Side-chain changes in a nanobody against the ifkC RWD domain

The target is the RWD domain of ifkC, a probable serine/threonine-protein kinase from Dictyostelium discoideum. The site lies on its helices and adjoining loops.

Target sequence: MELEALQAIFNDEFITMDPIIINRNMDTIIEGIKPIRESARFRITIKPYVGDDEKCFVSIYLVVGFPEKYPVVLPSIQVLVNKGLPQKKAIELEEKLIRESQGKIGNIMIFDLCEIAKDFLNEN

Starting nanobody (VHH) sequence: QGQLVESGGGLVQPGGSLRLSCADAGDTDNVLIMAWYRQAPGKERELVARINKDGRIYYADFVKGRFTISRDNAKSTLYLQMNSLKPEDTAMYYCARLSYYKERPRLEWYWGQGTRVTVSA

Modelled complex:
């Protein structure tokens, strides 16, 4: 449901990625390593609201991983610079999105996070 | 909620034109996408064209400049101008709306009943 809608919203700016799966070695218990099994992983290109291709000097990639129990469990969220945004600002945006996600537990949230990211790019 | 009602289909000769309309009586405040899809007999439903709330438009490759999607916000009506029609354009054409409801966060597709387009010599 949410993934299909995001694909329709973003079209060629939505890219499916391989889910991350990390299993614990049953013969050896390695402290600090927890099993990870994602149900989905994808990347969305985020640009400011200015829709004109010639005037868009800033964009980022929003990389999202869904754990099995998403949205009851928070998604993995990363911000990668595509062009124009200083890395310090990308880190700031990533931290902002992670904070915002915490208040959305139990609900689909990715479209709202995309809108927050677009607003951030327009202001910076 | 939200009824989508298509009109404008019919029988037309190859090379002809039709203009499809989609009246949307539903809540328009929560719309992210309006789109036209089509389904030929024995085939899966496929996107023809869509327009996002920010005005961005996408056309399927087979359209090749022959169709134009547009929206009249004052009338809450979506249009598809279809020119240079070919027999392979024969299909049931559906209007679709993707809505987002922020209060109870959910994404929902709404579909019309369809209007038939037949392109035959």
């Amino acid at each position: 449901m949410e993934l299909e809608a995001l694909q329709a919203i973003f079209n060629d700016e939505f890219i499916t990625m391989d889910p991350i799966i990390i299993n614990r070695n049953m013969d050896t218990i390695i402290e600090g390593i927890k099993p990870i099994r994602e149900s989905a992983r994808f990347r969305i290109t985020i640009k400011p609201y200015v829709g004109d291709d010639e005037k868009c000097f800033v964009s980022i990639y929003l990389v999202v991983g869904f754990p099995e129990k998403y949205p009851v469990v928070l998604p993995s969220i990363q911000v990668l610079v595509n062009k124009g945004l200083p890395q310090k600002k990308a880190i700031e945006l990533e931290e902002k999105l992670i904070r915002e996600s915490q208040g959305k537990i139990g609900n689909i949230m990715i479209f709202d996070l995309c809108e927050i990211a677009k607003d951030f790019l327009n202001e910076n | 909620q939200g009824q989508l009602v298509e009109s404008g289909g019919g029988l037309v000769q190859p090379g002809g034109s039709l203009r499809l309309s989609c009246a949307d009586a539903g809540d328009t405040d929560n719309v992210l996408i309006m789109a036209w899809y089509r389904q030929a007999p024995g085939k899966e439903r496929e996107l023809v064209a869509r327009i996002n709330k920010d005005g961005r438009i996408y056309y399927a490759d087979f359209v090749k400049g022959r169709f134009t999607i547009s929206r009249d916000n004052a009338k809450s009506t979506l249009y598809l101008q279809m020119n240079s029609l070919k027999p392979e354009d024969t299909a049931m054409y559906y209007c679709a709306r993707l809505s987002y409801y922020k209060e109870r966060p959910r994404l929902e597709w709404y579909w019309g009943q369809g209007t038939r387009v037949t392109v035959s010599a």

Residues are numbered sequentially along each chain, with no antibody numbering scheme. At the site, the target's nonpolar Ala5, Ala8, Ile9, Ile108 and Phe111 sit among polar residues such as Glu2, Glu4, Asn11, Asn107 and Asp112. All structures and effects on binding are computed rather than measured. Each step is compared with the parent, the best design up to that point.

In the starting nanobody, CDR1 Ile33 rests against target Ala8 and Ile9, and CDR3 Leu107 against target Glu2, Ala5 and Ile108. Does the I33L, L107F variant lose affinity? No, it is predicted to gain a great deal, and it becomes the parent. Leu33 keeps the same partners, while Phe107 adds target Ile9 and Phe111. The larger ring probably fills this nonpolar patch better, though neither change is tested alone.

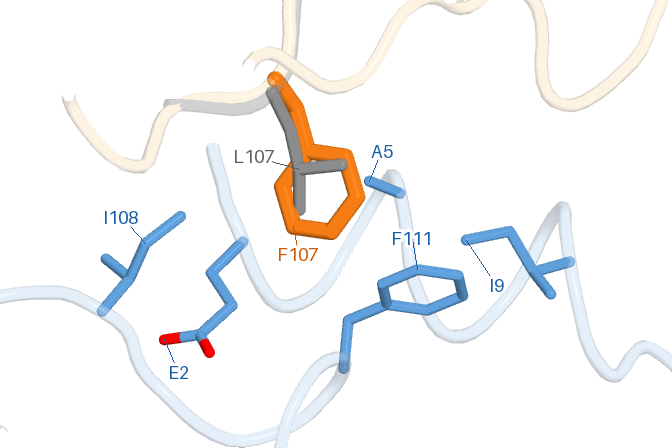
L107F beside target Glu2, Ala5, Ile9, Ile108 and Phe111, with the old side chain gray, the new one orange and target residues blue. Only one of the repeated predictions is pictured each time, with dashes for its possible hydrogen bonds; some don't hold up in repeat predictions, and the text doesn't count them.

Binder Asn30 in CDR1 has no stable target contact, while Arg56 in CDR2 forms a salt bridge with target Glu13. True or false: the N30G, R56H variant and the parent bind about equally? True, as modelled, and the parent stays. His56 lies against target Asp53 and hydrogen-bonds to it, but binder Asp54 also comes near that like charge, so gains and losses may cancel.

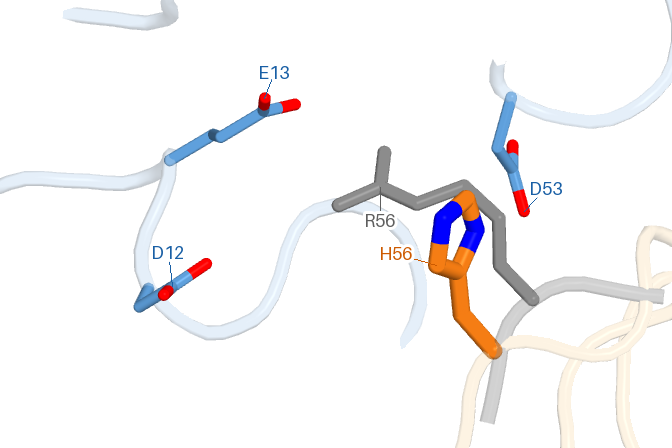
R56H with target Asp12, Glu13 and Asp53.

In CDR3, Trp109 leans on target Ala8. What is the likely effect of W109F? Likely no real change, so it is not kept here. Phe109 meets target Glu4, Ala5 and Ala8, suggesting that a smaller ring serves this helix about as well.

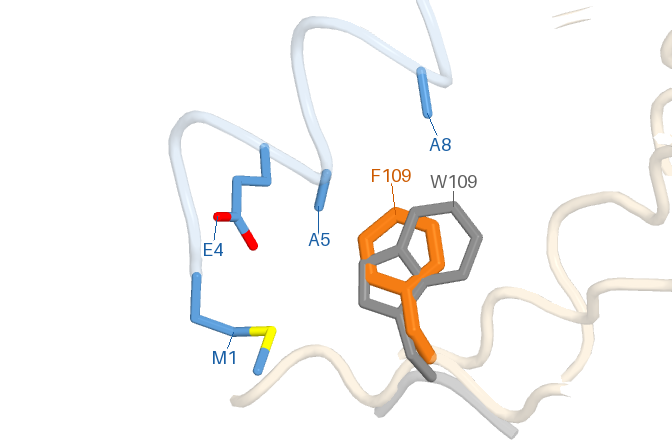
W109F with target Met1, Glu4, Ala5 and Ala8.

CDR1 Val31 has no lasting partner on the target, and binder Arg56 pairs with target Glu13. What do V31T and R56H do to binding? Nothing notable; predicted binding holds steady and the parent remains. Neither new residue engages the target, so the salt bridge appears dispensable.

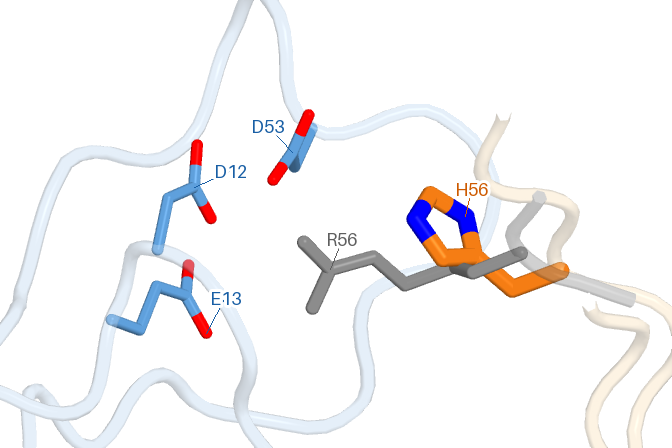
R56H near target Asp12, Glu13 and Asp53.

CDR2 Asn52 hydrogen-bonds to the backbone of target Ile9. In CDR3, Ser99 makes no stable contact, Lys102 grazes target Asp112, and Trp109 rests on target Ala8. Does the N52L, S99D, K102R, W109F variant lose affinity? No, it gains predicted affinity, and all four changes carry forward. Leu52 only brushes Ile9, Asp99 stays unengaged, Arg102 forms a salt bridge with Asp112, and Phe109 lies on target Glu4 and Ala5. The new charge pair may help, but no single change can take the credit.

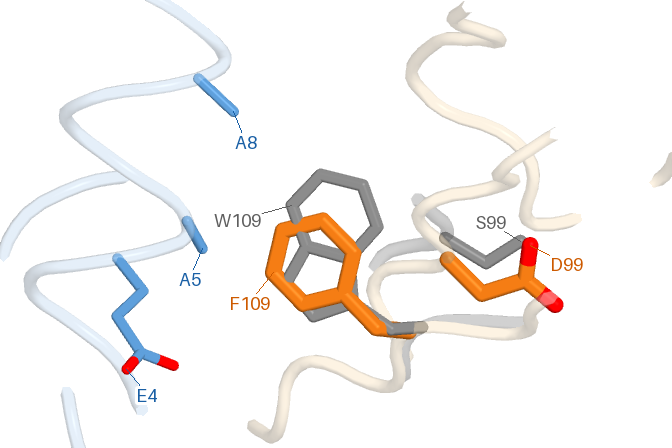
W109F and S99D with target Glu4, Ala5 and Ala8.

CDR3 Pro105 sits against target Asn107, and its neighbor Arg106 skims target Ile108. True or false: the P105Y, R106L variant binds about as well as the parent? False; it is predicted to bind worse and is dropped. Both positions keep their partners, but binder Arg50 loses its hydrogen bond to the backbone of target Ala8. Without proline's rigidity, the loop may sit differently.

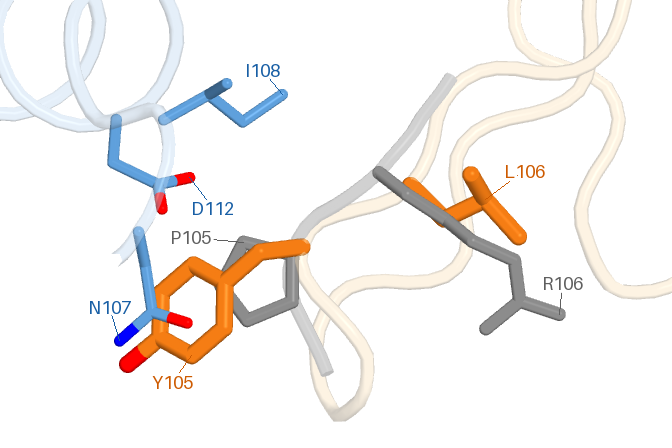
P105Y and R106L with target Asn107, Ile108 and Asp112.

Tyr100 in CDR3 lies against target Phe111 and Asp112 and hydrogen-bonds to the latter. What is the likely effect of Y100N? Likely a large loss in binding, so the parent stands. Asn100 hardly reaches Phe111, and the salt bridge from binder Arg102 to Asp112 also disappears. Asparagine seems too small to replace a side chain that offers both an aromatic face and a far-reaching hydroxyl.

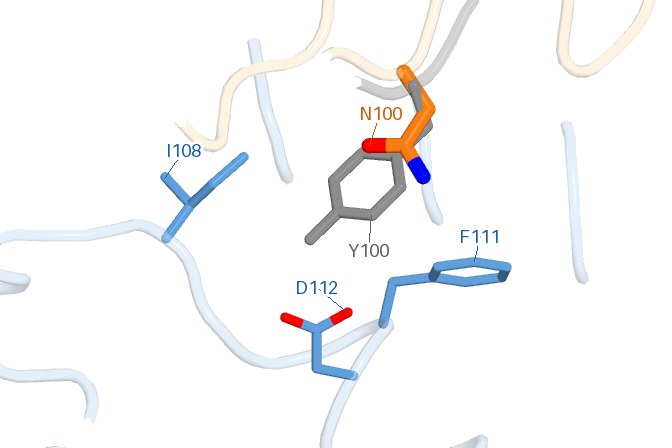
Y100N with target Ile108, Phe111 and Asp112.

Binder Phe109 contacts target Glu4 and Ala5. What does F109N do to binding? Nothing notable is predicted, and Phe109 stays. Asn109 makes no stable contact. Binder Arg50 trades its backbone hydrogen bonds for contact with target Ala8 and a hydrogen bond to target Asn11, while binder Arg56 leaves target Lys118 to pair with target Glu13. Either the ring contributes little or these shifts compensate.

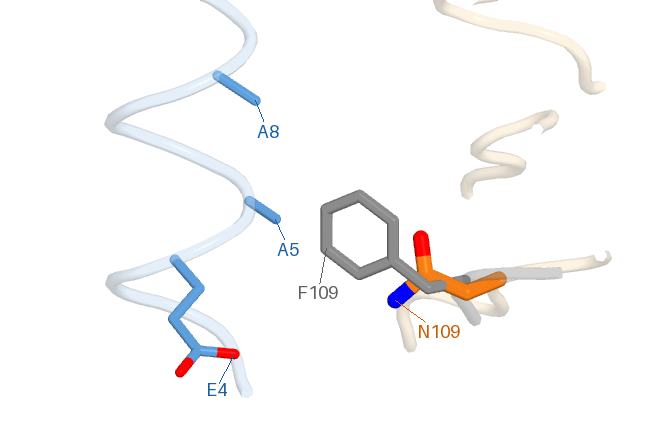
F109N with target Glu4, Ala5 and Ala8.

Binder Leu33 touches target Ala8 and Ile9, Tyr100 meets target Phe111 and Asp112, Phe107 covers the nonpolar patch, and Phe109 meets target Glu4 and Ala5. Does the L33F, Y100S, F107I, F109L variant lose affinity? Yes, the predicted loss is large, and it is discarded. The binder cannot be placed reliably, so its new contacts are unknown. Losing Tyr100 is a plausible cause given Y100N, but the other changes may contribute.

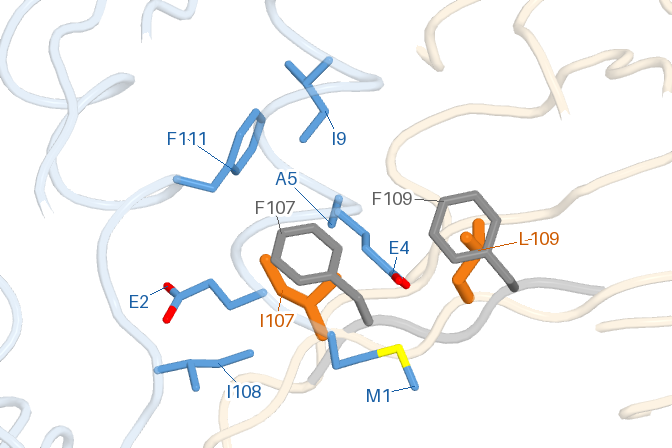
F107I and F109L with target residues including Glu4, Ala5, Ile9, Ile108 and Phe111.

Binder Arg102 forms a salt bridge with target Asp112. True or false: the R102G variant and the parent bind about equally? True, by prediction, and the parent is retained. The bridge vanishes and binder Tyr100 no longer presses against Asp112, while binder Pro105 picks up target Ile108. This charge pair apparently adds little, perhaps because water competes for both charges.

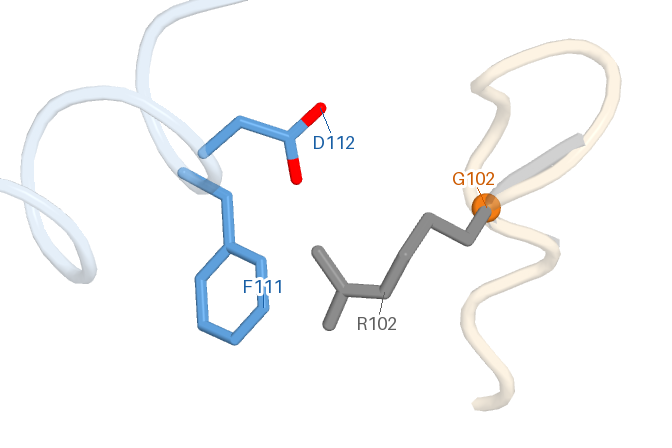
R102G with target Phe111 and Asp112.

CDR2 Arg50 hydrogen-bonds to the backbone of target Ala8 and Ile9. In CDR3, Leu98 touches target Ala5 and Ile9, Tyr100 target Phe111 and Asp112, and Pro105 target Asn107. What is the likely effect of R50Y, L98Y, Y100K and P105L together? Likely a severe loss in binding, and none is kept. No trustworthy arrangement of the complex emerges, so contacts cannot explain the result, although replacing Tyr100 is again a suspect.

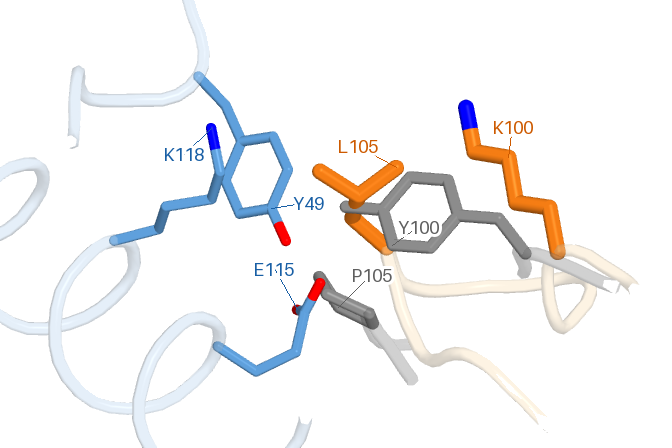
P105L and Y100K with target Tyr49, Glu115 and Lys118, the parent laid onto the variant's pose.

CDR2 Tyr58 rests on target Asn11, and binder Phe107 spans target Glu2, Ala5, Ile9, Ile108 and Phe111. What do Y58T and F107W do to binding? They weaken predicted binding and are set aside. Thr58 just grazes Asn11, and Trp107 adds target Met1. Some contacts form elsewhere, but binder Leu32 and Leu33 lose Ile9, and binder Arg50 loses its bond to target Ala8. The bulkier ring may lift its neighbors off the helix, though its effect is not isolated.

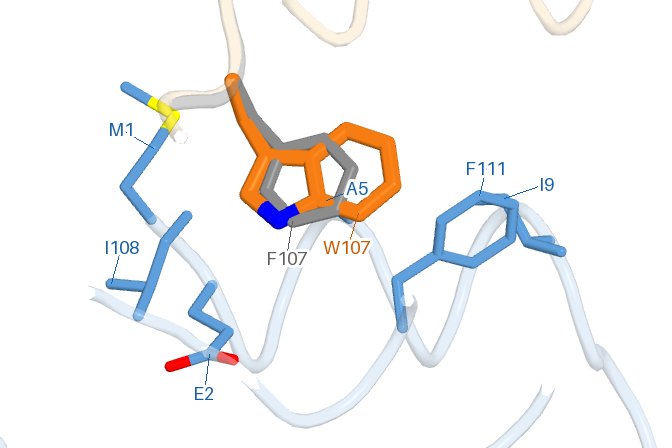
F107W with target Met1, Glu2, Ala5, Ile9, Ile108 and Phe111.

Binder Pro105 contacts target Asn107, while Arg106 lightly touches target Ile108. Does the P105N, R106W variant lose affinity? Yes, predicted affinity falls, and the parent stays. The local contacts persist and binder Arg102 gains a salt bridge to target Glu115, but binder Tyr100 no longer lies against target Asp112. As with P105Y and R106L, an altered loop shape could be responsible.

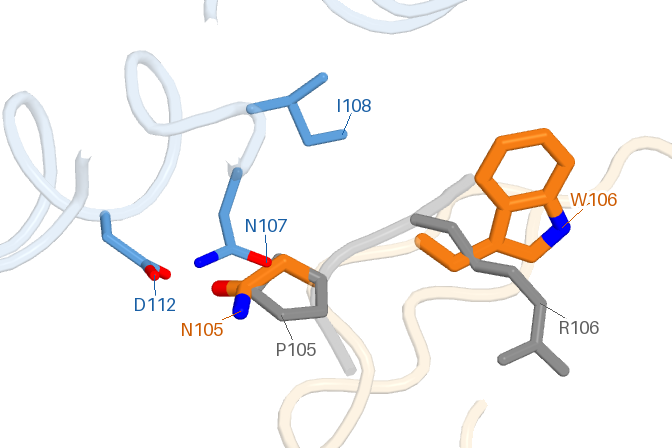
P105N and R106W with target Asn107, Ile108 and Asp112.

Binder Asn30 and Asp54 lack stable target contacts, Arg102 pairs with target Asp112, and Arg106 skims target Ile108. True or false: the N30G, D54N, R102K, R106K variant binds about as well as the parent? True, as computed, so nothing is carried forward. Gly30 stays unengaged and Asn54 brushes target Gly51. Both lysines keep the arginines' charge and contacts, which probably explains the tolerance, while binder Arg50 and Arg56 shift toward target Asn11 and Glu13.

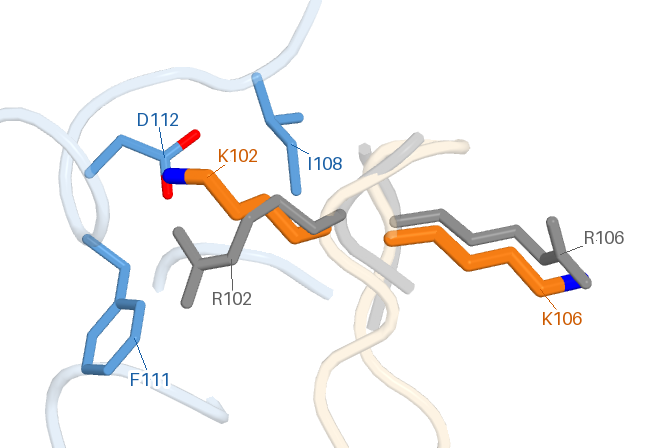
R102K and R106K with target Ile108, Phe111 and Asp112.

The side chain of binder Tyr58 lies against target Asn11, in a loop. What is the likely effect of Y58G? Likely a gain in binding, and this variant becomes the parent. Gly58 scarcely touches Asn11, so the contacts do not explain the gain. Less bulk or a more flexible backbone might let CDR2 settle more comfortably.

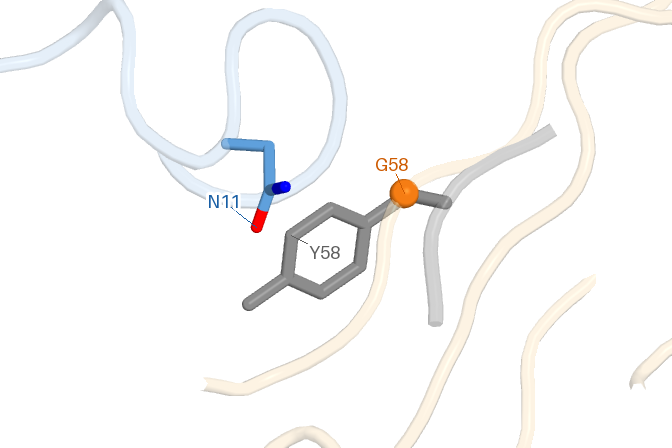
Y58G with target Asn11.

Binder Arg50 donates hydrogen bonds to the backbone of target Ala8 and Ile9. What does R50K do to binding? It weakens modelled binding, so arginine stays. Lys50 keeps those bonds and some contacts appear elsewhere, but binder Leu33 loses Ala8, and binder Asp61 approaches the like-charged target Asp12. Lysine's shorter reach may force a less favorable seating.

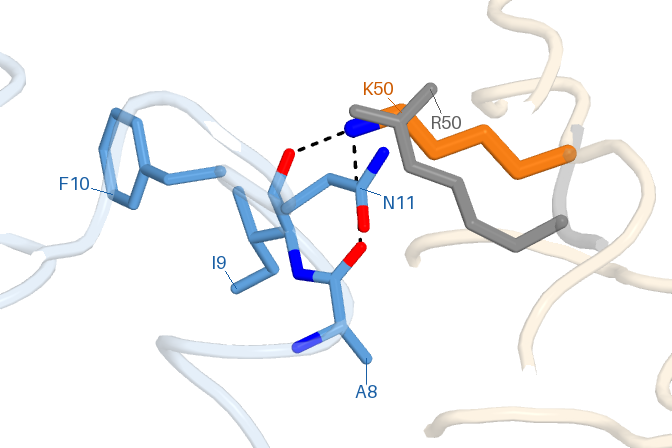
R50K with target Ala8, Ile9, Phe10 and Asn11.

In this parent, Arg56 sits near another positive charge, target Lys118. Does the R56N variant lose affinity? No, predicted affinity is preserved, and the parent is unchanged. Asn56 has no stable target contact, and the repulsion it removes is probably weak.

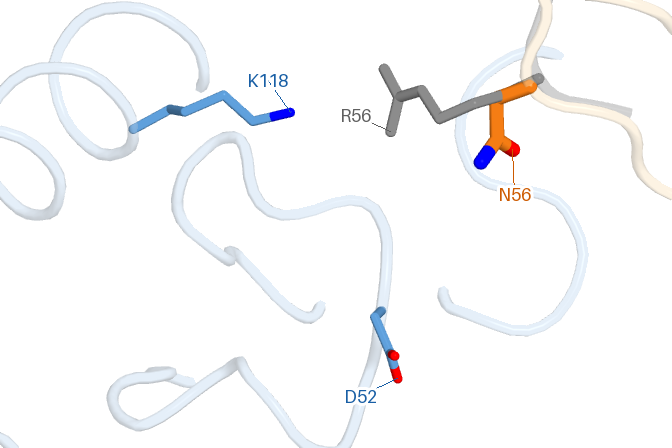
R56N with target Asp52 and Lys118.

Binder Arg56 lies near target Lys118, Gly58 grazes target Asn11, Arg102 pairs with target Asp112, and CDR3 Arg104 has no lasting partner. True or false: the R56N, G58Y, R102K, R104P variant and the parent bind about equally? True, in the prediction, and the parent remains. Tyr58 rests on target Asn11 and Asp12, Pro104 brushes target Asn107, and Asn56 and Lys102 are unengaged. Binder Tyr100 stops pressing on Asp112. Restoring Tyr58 brings no clear net cost here, so glycine's advantage may depend on its surroundings.

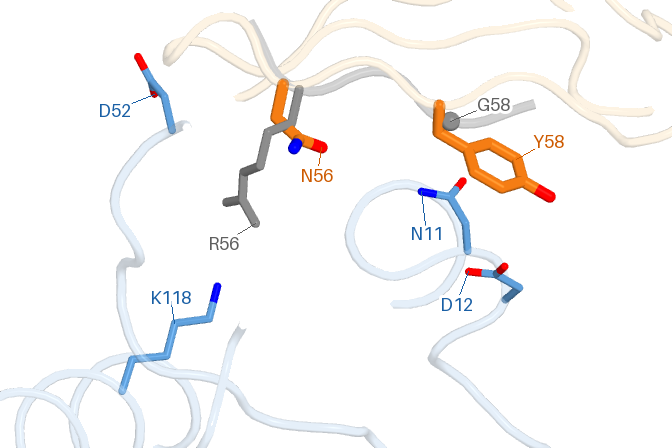
G58Y and R56N with target Asn11, Asp12, Asp52 and Lys118.

The parent's Arg102 bridges to target Asp112. What is the likely effect of R102K alone? Likely no real change, and arginine is kept. Lys102 makes no stable contact and binder Tyr100 eases off Asp112, while binder Arg50 gains contact with target Ala8. As with R102G, the salt bridge seems optional.

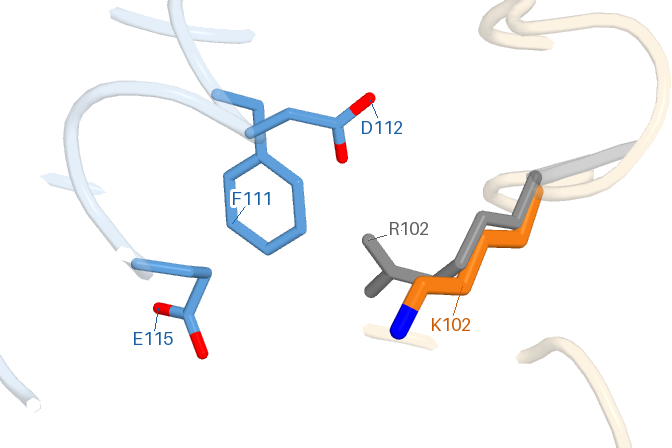
R102K with target Phe111, Asp112 and Glu115.

The best design of the series carries I33L, N52L, Y58G, S99D, K102R, L107F and W109F. It is predicted to bind far better than the starting nanobody, and its interface is modelled with confidence.

Its sequence is: QGQLVESGGGLVQPGGSLRLSCADAGDTDNVLLMAWYRQAPGKERELVARILKDGRIGYADFVKGRFTISRDNAKSTLYLQMNSLKPEDTAMYYCARLDYYRERPRFEFYWGQGTRVTVSA

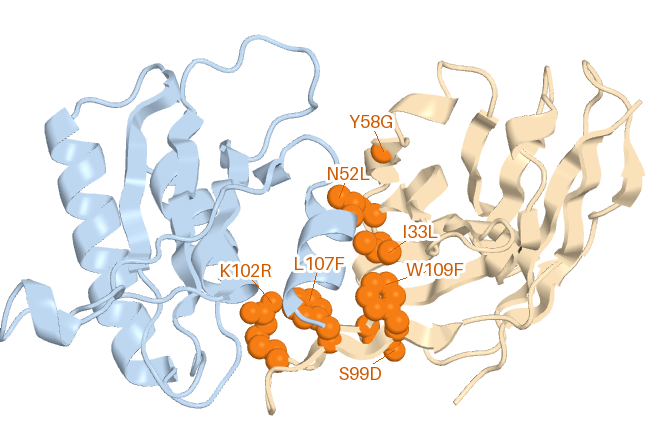
The whole final complex, with the target pale blue, the binder pale orange and side chains that differ from the start as orange spheres.

The predictions favor a binder that covers the target's nonpolar patch of Ala5, Ala8, Ile9, Ile108 and Phe111. In the best design, binder Leu32, Leu33 and Leu98 do this alongside two aromatic residues. Tyr100, which meets target Phe111 and hydrogen-bonds to target Asp112, has the clearest support. Phenylalanine looks the best fit at binder position 107, although leucine, isoleucine and tryptophan are compared only alongside other changes.

Around that core, the predictions favor binder Arg50 for bonding to the target's backbone, glycine at 58 in at least one setting, and the Pro105 and Arg106 pair, with lysine tolerated at 106. Binder positions 56, 102 and 109 accept varied side chains, and salt bridges from the first two appear to add little. The changes to avoid are replacing Tyr100, swapping Arg50 even for lysine, exchanging Pro105 and Arg106 together and, less certainly, enlarging the ring at 107.